# Minibinder design against the Tulasnella calospora inhibitor I9 domain-containing protein

The target was the inhibitor I9 domain-containing protein from Tulasnella calospora MUT 4182.

Target sequence: MSTTGTPTAPRGDGSANYIVVFKTNATQDEISSFIRGVKDQGATVNHTYTNAFKGFSAMMKPAHMRSLREHNIIEYIEPDQIVTISPANPTPQAAEPQK

Starting minibinder: DFLIDLLIRAMRKLKKQMPPKFQEKAQKIIEILEEMKKDGSGFEEKVKALGELLQEFQQEVAENPDENREELLEVVEEIYILIMIFYRRHQQQQ

A model of the two together, with the target as the first chain:
Amino acid sequence: MSTTGTPTAPRGDGSANYIVVFKTNATQDEISSFIRGVKDQGATVNHTYTNAFKGFSAMMKPAHMRSLREHNIIEYIEPDQIVTISPANPTPQAAEPQK
Amino acid sequence: DFLIDLLIRAMRKLKKQMPPKFQEKAQKIIEILEEMKKDGSGFEEKVKALGELLQEFQQEVAENPDENREELLEVVEEIYILIMIFYRRHQQQQ
């Protein structure tokens, strides 16, 4: 049944990291309920985004990701793959001083 | 157009929140984004320039631990994510 031969990077159970972007008109209640449902279905939510855009990053299986794309509050879902747009790998945590 | 418009809006909002010494860098980022919206030439070079400017801004904000540092860093992280998505989707159209 499962066709998990996809060449996505993460292994384990075939799960991969995705960034889910909500439509601009999605309400906070809709977003909170959606994220809770995603967690209940076994995804691991890494971060939520509320400043420049509305979205979250999560680890989930590709079949789970595809079912989420059908929801009416989703703008799109992208694989969370590293792109080289800075030679220094701009990780915000690395730039923050720890005291 | 969703991503590029969102990026420009986010950068204009960020520019209004930052001290004057950072606003010049934010304006340069906005200008690059507007060029990318109008003209697709030099896309990879422009994305690289955006990343470098954001990294410089992020370091400057982190080195100045005054008010609003955490809020600014969160916005910068989210802008970086949008640029990464924008780049990836552009490459898929090639």

All structures and binding effects described here were computed, not measured.

## Trial 1: K48Y, G51A, P65N

Introduced into the starting design, K48Y, G51A and P65N tightened predicted binding. None of the original residues had touched the target consistently. Y48 and A51, on helix 3, both settled against target I85, while binder Y80 eased away from it; the loop residue N65 made no lasting contact. More nonpolar surface around the isoleucine plausibly helped, though no replacement was tested alone. This variant became the incumbent.

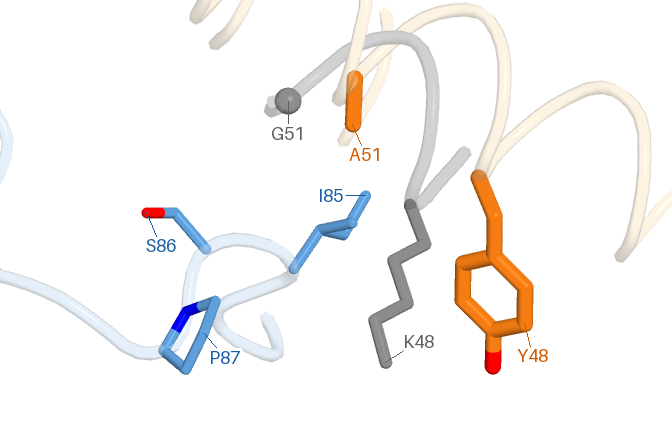
K48Y and G51A beside target I85, S86 and P87, with old side chains in gray, new ones in orange and target residues in blue. Throughout, dashed lines are the polar contacts of just the one model drawn; some don't hold up in repeat predictions, and the text doesn't count them.

## Trial 2: Q58F, V75A, R89L

Together, Q58F on helix 3 and V75A and R89L on helix 4 disfavored binding in the model. Position 58 stayed out of steady contact. V75 had rested on target N51, whereas the smaller alanine only grazed N51 and A52. L89 still met target E78 but lacked arginine's salt bridge to it and its contact with target Y76. Which change mattered was unclear, and the incumbent was kept.

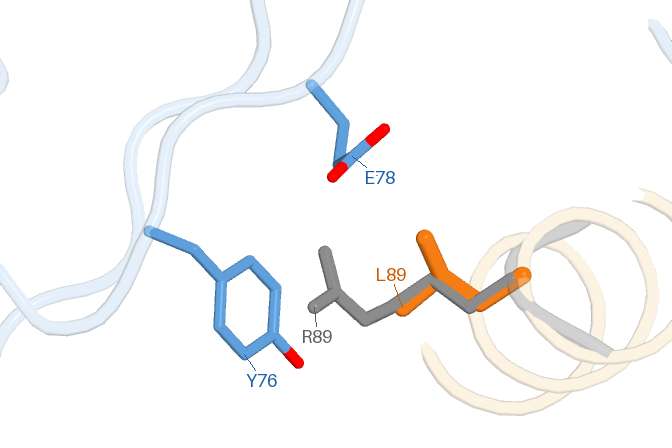
R89L beside target Y76 and E78.

## Trial 3: I85M, R88K, R89Q

The variant with I85M, R88K and R89Q, all on helix 4, was predicted to bind worse. M85 lay against target I19 and Y76, whereas isoleucine had met target E78. Both arginines had formed salt bridges with that glutamate, and neither replacement did: K88 hydrogen-bonded to the backbone of target P79 and touched target I82, while Q89 merely brushed target Y76. Withdrawing from the glutamate at all three positions may have been costly. The incumbent stood.

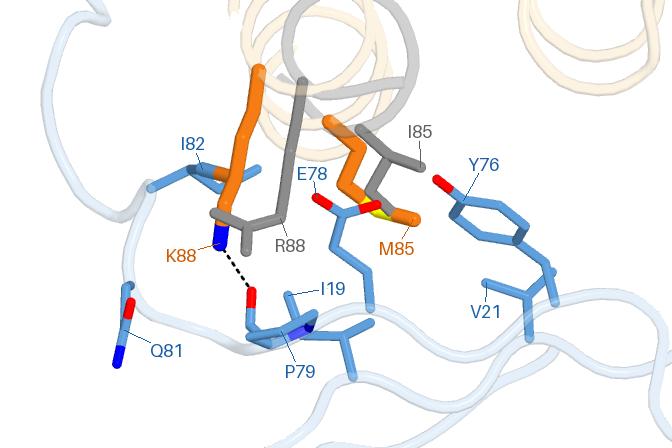
I85M and R88K among target I19, Y76, E78, P79 and I82.

## Trial 4: Y80W, L82E

After Y80W and L82E on helix 4, the binder was expected to hold the target far more loosely than the incumbent did. W80 traded a faint contact with target I85 for one with P87, and binder A51 also lost target I85. E82 stayed against target F53, as leucine had, and added a hydrogen bond to target Y76. That bond probably could not repay the cost of stripping water from a carboxylate beside a nonpolar ring. Both replacements were dropped.

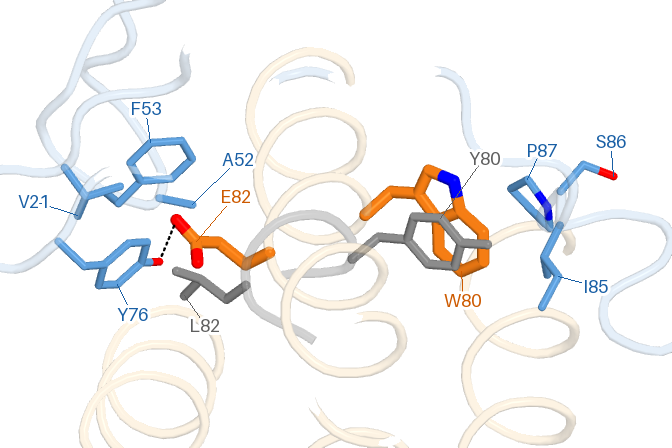
L82E and Y80W with target F53, Y76, I85 and P87.

## Trial 5: L6Y, Y48W, I85L

The model suggested that L6Y, Y48W and I85L left affinity lower than before. On helix 1, Y6 kept leucine's contact with target F53 and reached target T24 and the backbone of K54. W48 moved from target I85 to P87 and P90, while L85 picked up target Y76 as binder R89 lost it. The contacts gave no clear reason for the decline, and the incumbent remained.

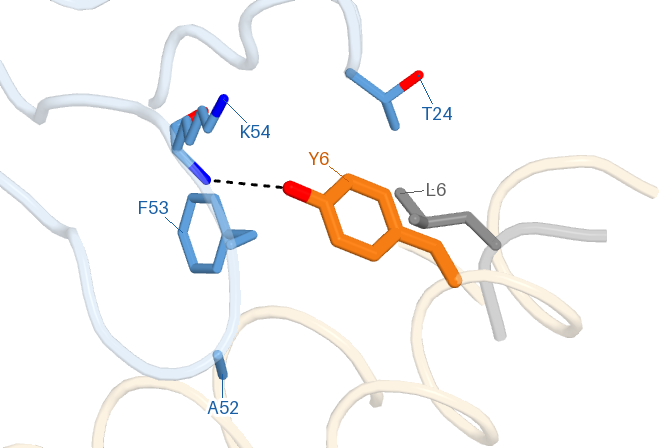
L6Y near target T24, A52, F53 and K54.

## Trial 6: D1H, F2Y, E78R

Built from the incumbent, the variant with D1H, F2Y and E78R was by far the weaker predicted binder. It could not be placed reliably on the target and was discarded. In the incumbent, D1 was free and F2 lay against target V21, E75 and Y76. Binder E78, on helix 4, nestled among target Y49, N51, A52 and F53 and hydrogen-bonded to the loop backbone from T50 to A52. A carboxylate can accept bonds from backbone amides and an arginine side chain cannot, making E78R the likeliest cause.

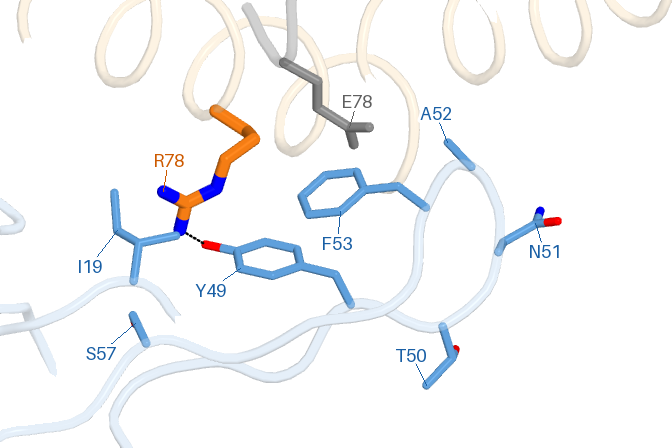
E78R at the target segment from Y49 to F53.

## Trial 7: L3R, E78Y

Engineered into the incumbent, L3R and E78Y greatly loosened predicted binding. L3, on helix 1, had leaned on target Y76, and binder E78 had gripped the T50–A52 loop. No dependable binding arrangement emerged for the variant. Tyrosine can form hydrogen bonds, but its bulky, neutral side chain was presumably a poor substitute for the carboxylate; L3R may also have contributed. Neither was kept.

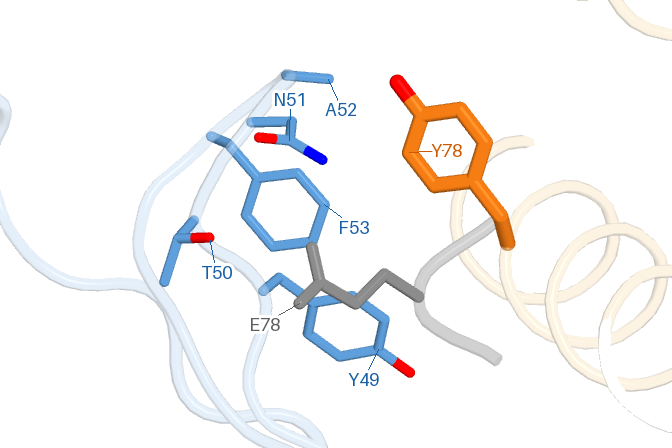
E78Y with target Y49, T50, N51, A52 and F53.

## Trial 8: E78L, M84V

E78L and M84V, within the binding face of helix 4, strongly disfavored computed binding. The binder's position was again uncertain, and the incumbent was retained. M84 had covered target I82, V83 and I85, which a shorter valine might struggle to reach. Leucine at binder position 78 offered nonpolar bulk but no side-chain hydrogen bonds, again suggesting that the target loop needed a suitable polar partner.

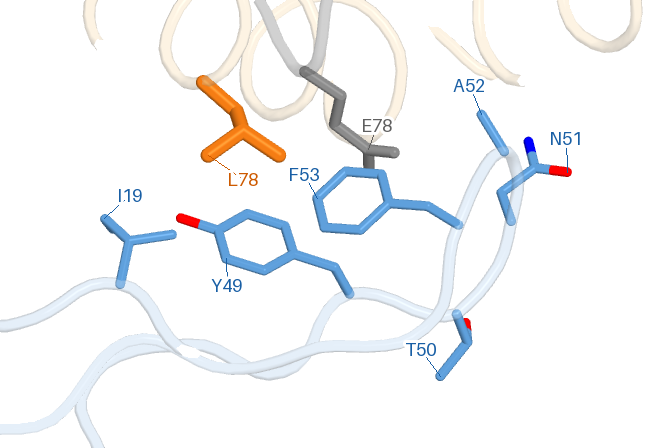
E78L near target I19 and the stretch from Y49 to F53.

## Trial 9: L3N, V75T

The L3N and V75T variant bound the target better in the prediction. On helix 1, leucine's nonpolar contact with target Y76 gave way to a hydrogen bond from the backbone of N3. On helix 4, T75 sat against target A52, whereas valine had met N51.

Binder E78 exchanged its bond to the target N51 side chain for one to the F53 backbone, binder K13 bonded to the N51 backbone, and binder R9 reached target T24. A better fit along the loop may have outweighed the packing lost between binder F2 and target E75 and between binder R89 and target E78. Both replacements entered the incumbent.

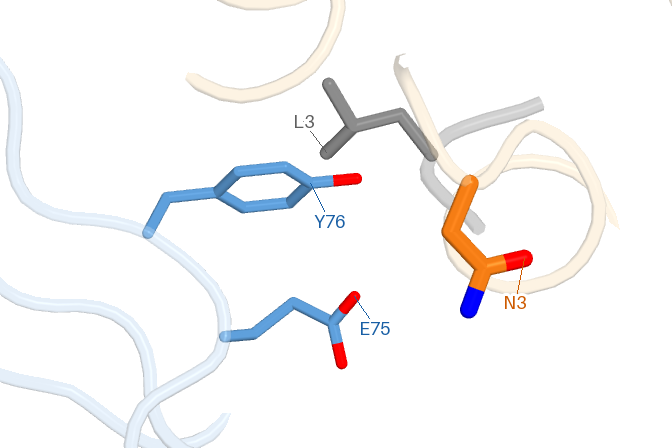
L3N beside target E75 and Y76.

## Trial 10: N3L, I85M, R88K

With N3L, I85M and R88K, the modelled hold on the target was looser than the incumbent's. L3 returned to a nonpolar contact with target Y76, M85 added target V21, and K88 bonded to the target P79 backbone in place of arginine's salt bridge to target E78. The binder shifted: its F2 and L6 gained contacts, but its R9, I81 and R89 lost target T24, I19 and Y76, respectively. The losses apparently counted for more, and the variant was set aside.

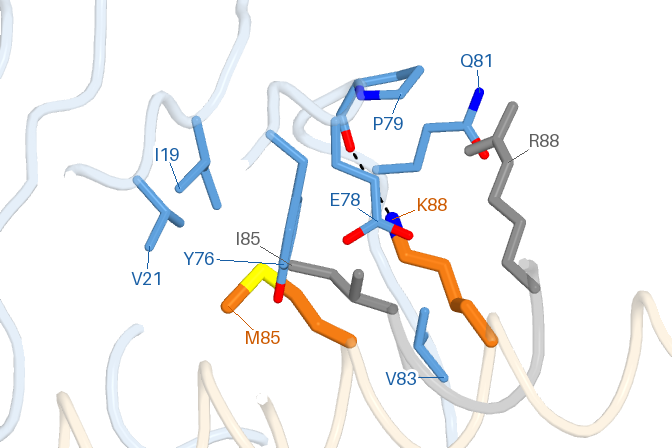
I85M and R88K with target V21, Y76, E78 and P79.

## Trial 11: R9Q, E78L, L82V

According to the model, R9Q, E78L and L82V left affinity much lower than before. In the incumbent, which was kept, R9 touched target T24, L82 touched target F53, and E78 bonded along the target backbone from T50 to F53. The variant yielded no trustworthy complex. Every variant lacking this glutamate had behaved likewise, which pointed to it as an anchor even though it was never replaced alone.

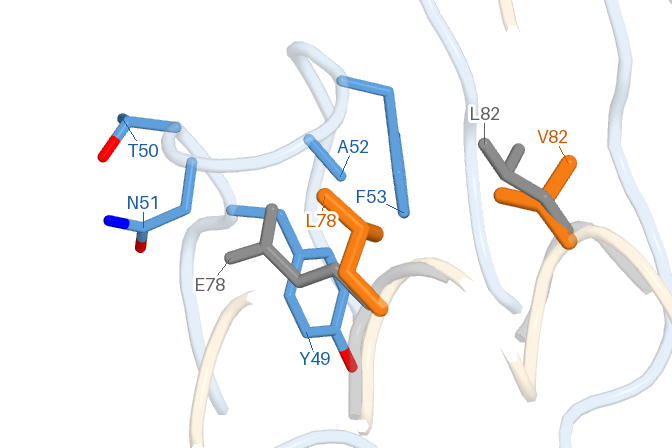
E78L and L82V near target Y49 to F53, with the variant laid onto the earlier design's pose.

## Trial 12: F2I, A51M, L82M, R88V

Adding F2I, A51M, L82M and R88V to the incumbent gave a much weaker predicted binder. I2 lost phenylalanine's contact with target Y76 and only skimmed E75, M51 scarcely met target I85, and V88 gave up the salt bridge to target E78. M82 kept target F53 and added A52, but the binder moved, breaking contacts made by its N3, R9 and I81. Losing both an aromatic ring and a charged partner may explain the large drop. Nothing was carried forward.

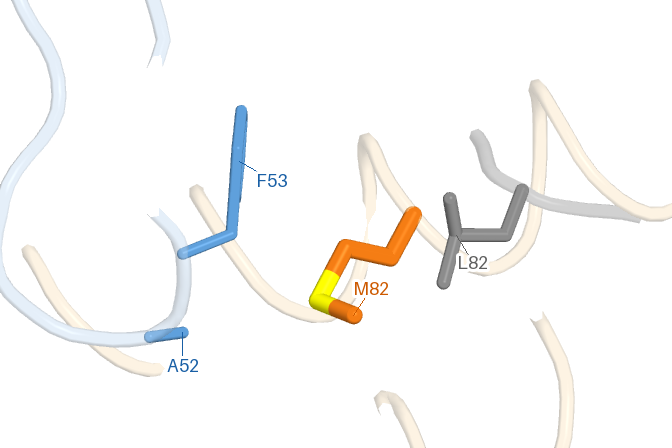
L82M beside target A52 and F53.

## Trial 13: F2W, L6S, M84W, R89Y

Placed in the incumbent, F2W, L6S, M84W and R89Y loosened computed binding. W2 spread across target T24, F53, E75 and Y76 and bonded to the F22 backbone, while S6 lost leucine's light contacts. W84 kept target I82 but not I85, and Y89 kept target Y76 without the salt bridge to target E78. The binder repositioned, bringing its D1 near the like-charged target E75 and losing the hydrogen bonds from its N3 and K13. These costs may have offset tryptophan's wider reach, and the incumbent stood.

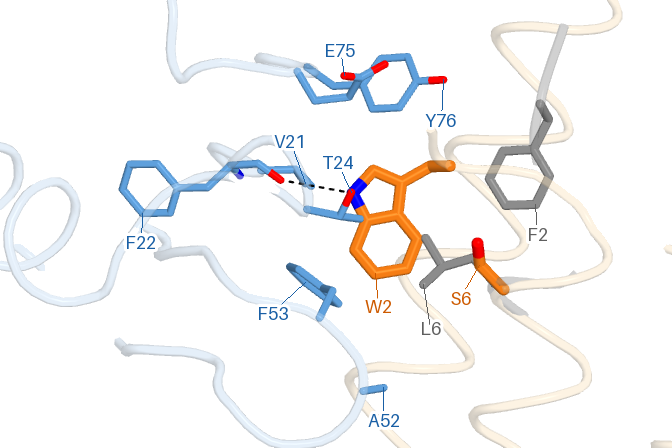
F2W and L6S among target F22, T24, F53, E75 and Y76, with the old binder laid onto the new pose.

## Trial 14: E31S, I83L, R89Q

E31S on helix 2, with I83L and R89Q on helix 4, favored predicted binding. Position 31 remained out of contact. L83 rested on target I85, which isoleucine had only grazed, and Q89 replaced the salt bridge to target E78 with a hydrogen bond. As the binder shifted, its Y48 reached target S86 and P87, its R88 bonded to the target P79 backbone, and its M84 left target I82. Unlike in trial 3, R88 still paired with the target glutamate, perhaps making a neutral residue at 89 affordable. This variant became the incumbent.

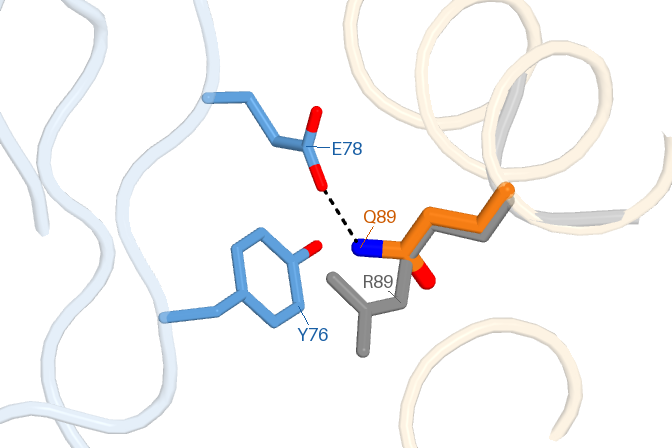
R89Q beside target Y76 and E78, with the old binder laid onto the new pose.

## Trial 15: I85M, R88K, Q92R

The variant carrying I85M, R88K and Q92R was predicted to bind far worse. M85 exchanged target Y76 for I19 and V21. K88 kept the bond to the target P79 backbone and touched V83, but lost arginine's links to target E78 and Q81. R92, at a previously uninvolved helix 4 position, formed its own salt bridge with that glutamate while binder Q89 lost its hydrogen bond to it. The new pairing seemed a poor trade, and the variant was rejected.

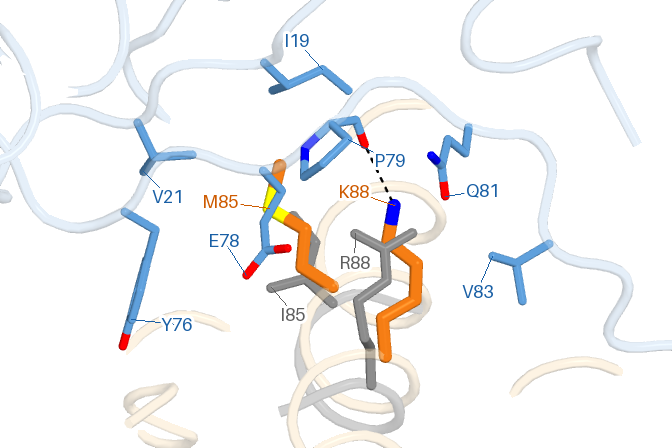
R88K and I85M among target I19, V21, E78, P79, Q81 and V83.

## Trial 16: I85M, Q92R

After I85M and Q92R, the binder was expected to hold the target more loosely than the incumbent did. M85 again left target Y76 for I19 and V21, and R92 took over the salt bridge to target E78 from binder R88. Neither replacement was adopted. The decline was milder than in trial 15, which differed only by R88K, so lysine was itself harmful in this background, probably because it could not match arginine's broader hydrogen bonding.

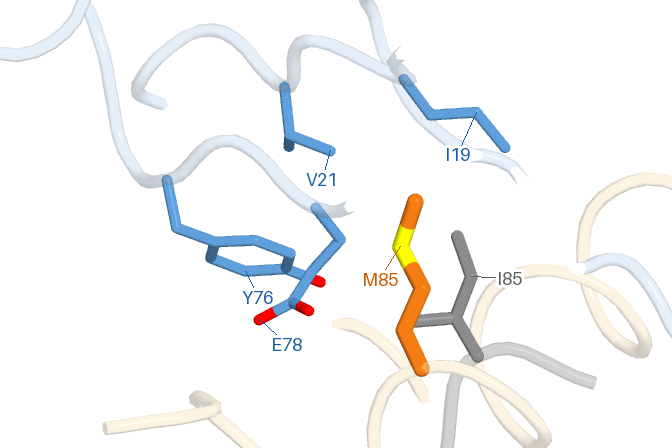
I85M with target I19, V21, Y76 and E78.

## Trial 17: Q17I, Y48L, Q55W, L82I

The model suggested that Q17I, Y48L, Q55W and L82I left affinity higher than before. Position 17, on helix 1, stayed clear of the target, and binder I82 preserved the nonpolar contact with target F53. On helix 3, L48 gave up tyrosine's contacts with target I85 to P87, while W55 engaged that isoleucine as glutamine had not. In the shifted complex, binder Q58 joined it there, and binder A51, L83 and M84 withdrew. The broad indole ring may have covered target I85 better, though its effect was not isolated. All four replacements were kept.

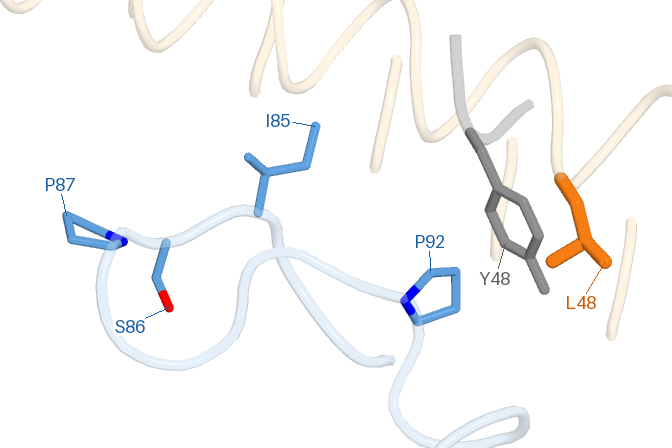
Y48L near target I85, S86, P87 and P92.

## The final design and what the target wants

The best design combined the replacements of trials 1, 9, 14 and 17, with L48 superseding Y48, and was predicted to bind far better than the starting design.

Final sequence: DFNIDLLIRAMRKLKKIMPPKFQEKAQKIISILEEMKKDGSGFEEKVLALAELLWEFQQEVAENNDENREELLETVEEIYIILMIFYRQHQQQQ

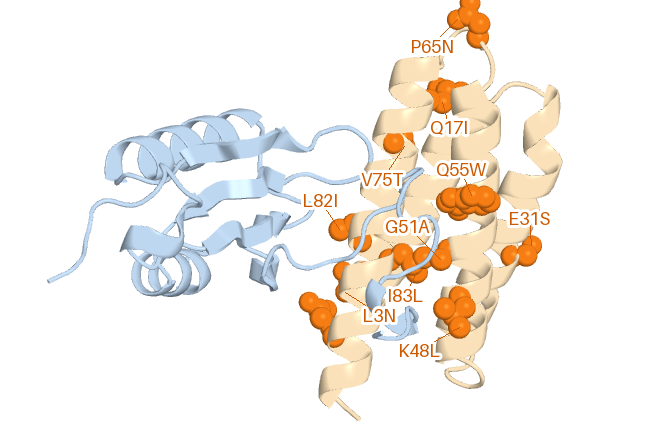
The whole final complex, with the target in pale blue, the binder in pale orange and side chains that differ from the start as orange spheres.

Above all, the predictions favored glutamate at binder position 78, hydrogen-bonded to the target backbone from T50 to F53. Around it they favored nonpolar side chains: binder L6, I81 and I82 against target F53, and A10 against target A52. On helix 1, aromatic F2 and polar N3 met target Y76, while R9 and K13 bonded to target T24 and the N51 backbone.

Farther along helix 4, the preferred binder residues were isoleucine at 85, against target Y76 and E78, and arginine at 88, bonded to the target P79 backbone. Glutamine sufficed at 89 as a partner for target E78. Target I85 appeared to suit aromatic cover, supplied in the end by binder W55 and Y80.

The predictions argued against replacing binder E78, placing a charge at 82, using methionine or leucine at 85, and exchanging R88 for lysine or valine. Most of these lessons were inferred from combined replacements. Extra contacts alone were a poor guide, since several bulkier side chains reached more of the target in variants predicted to bind worse.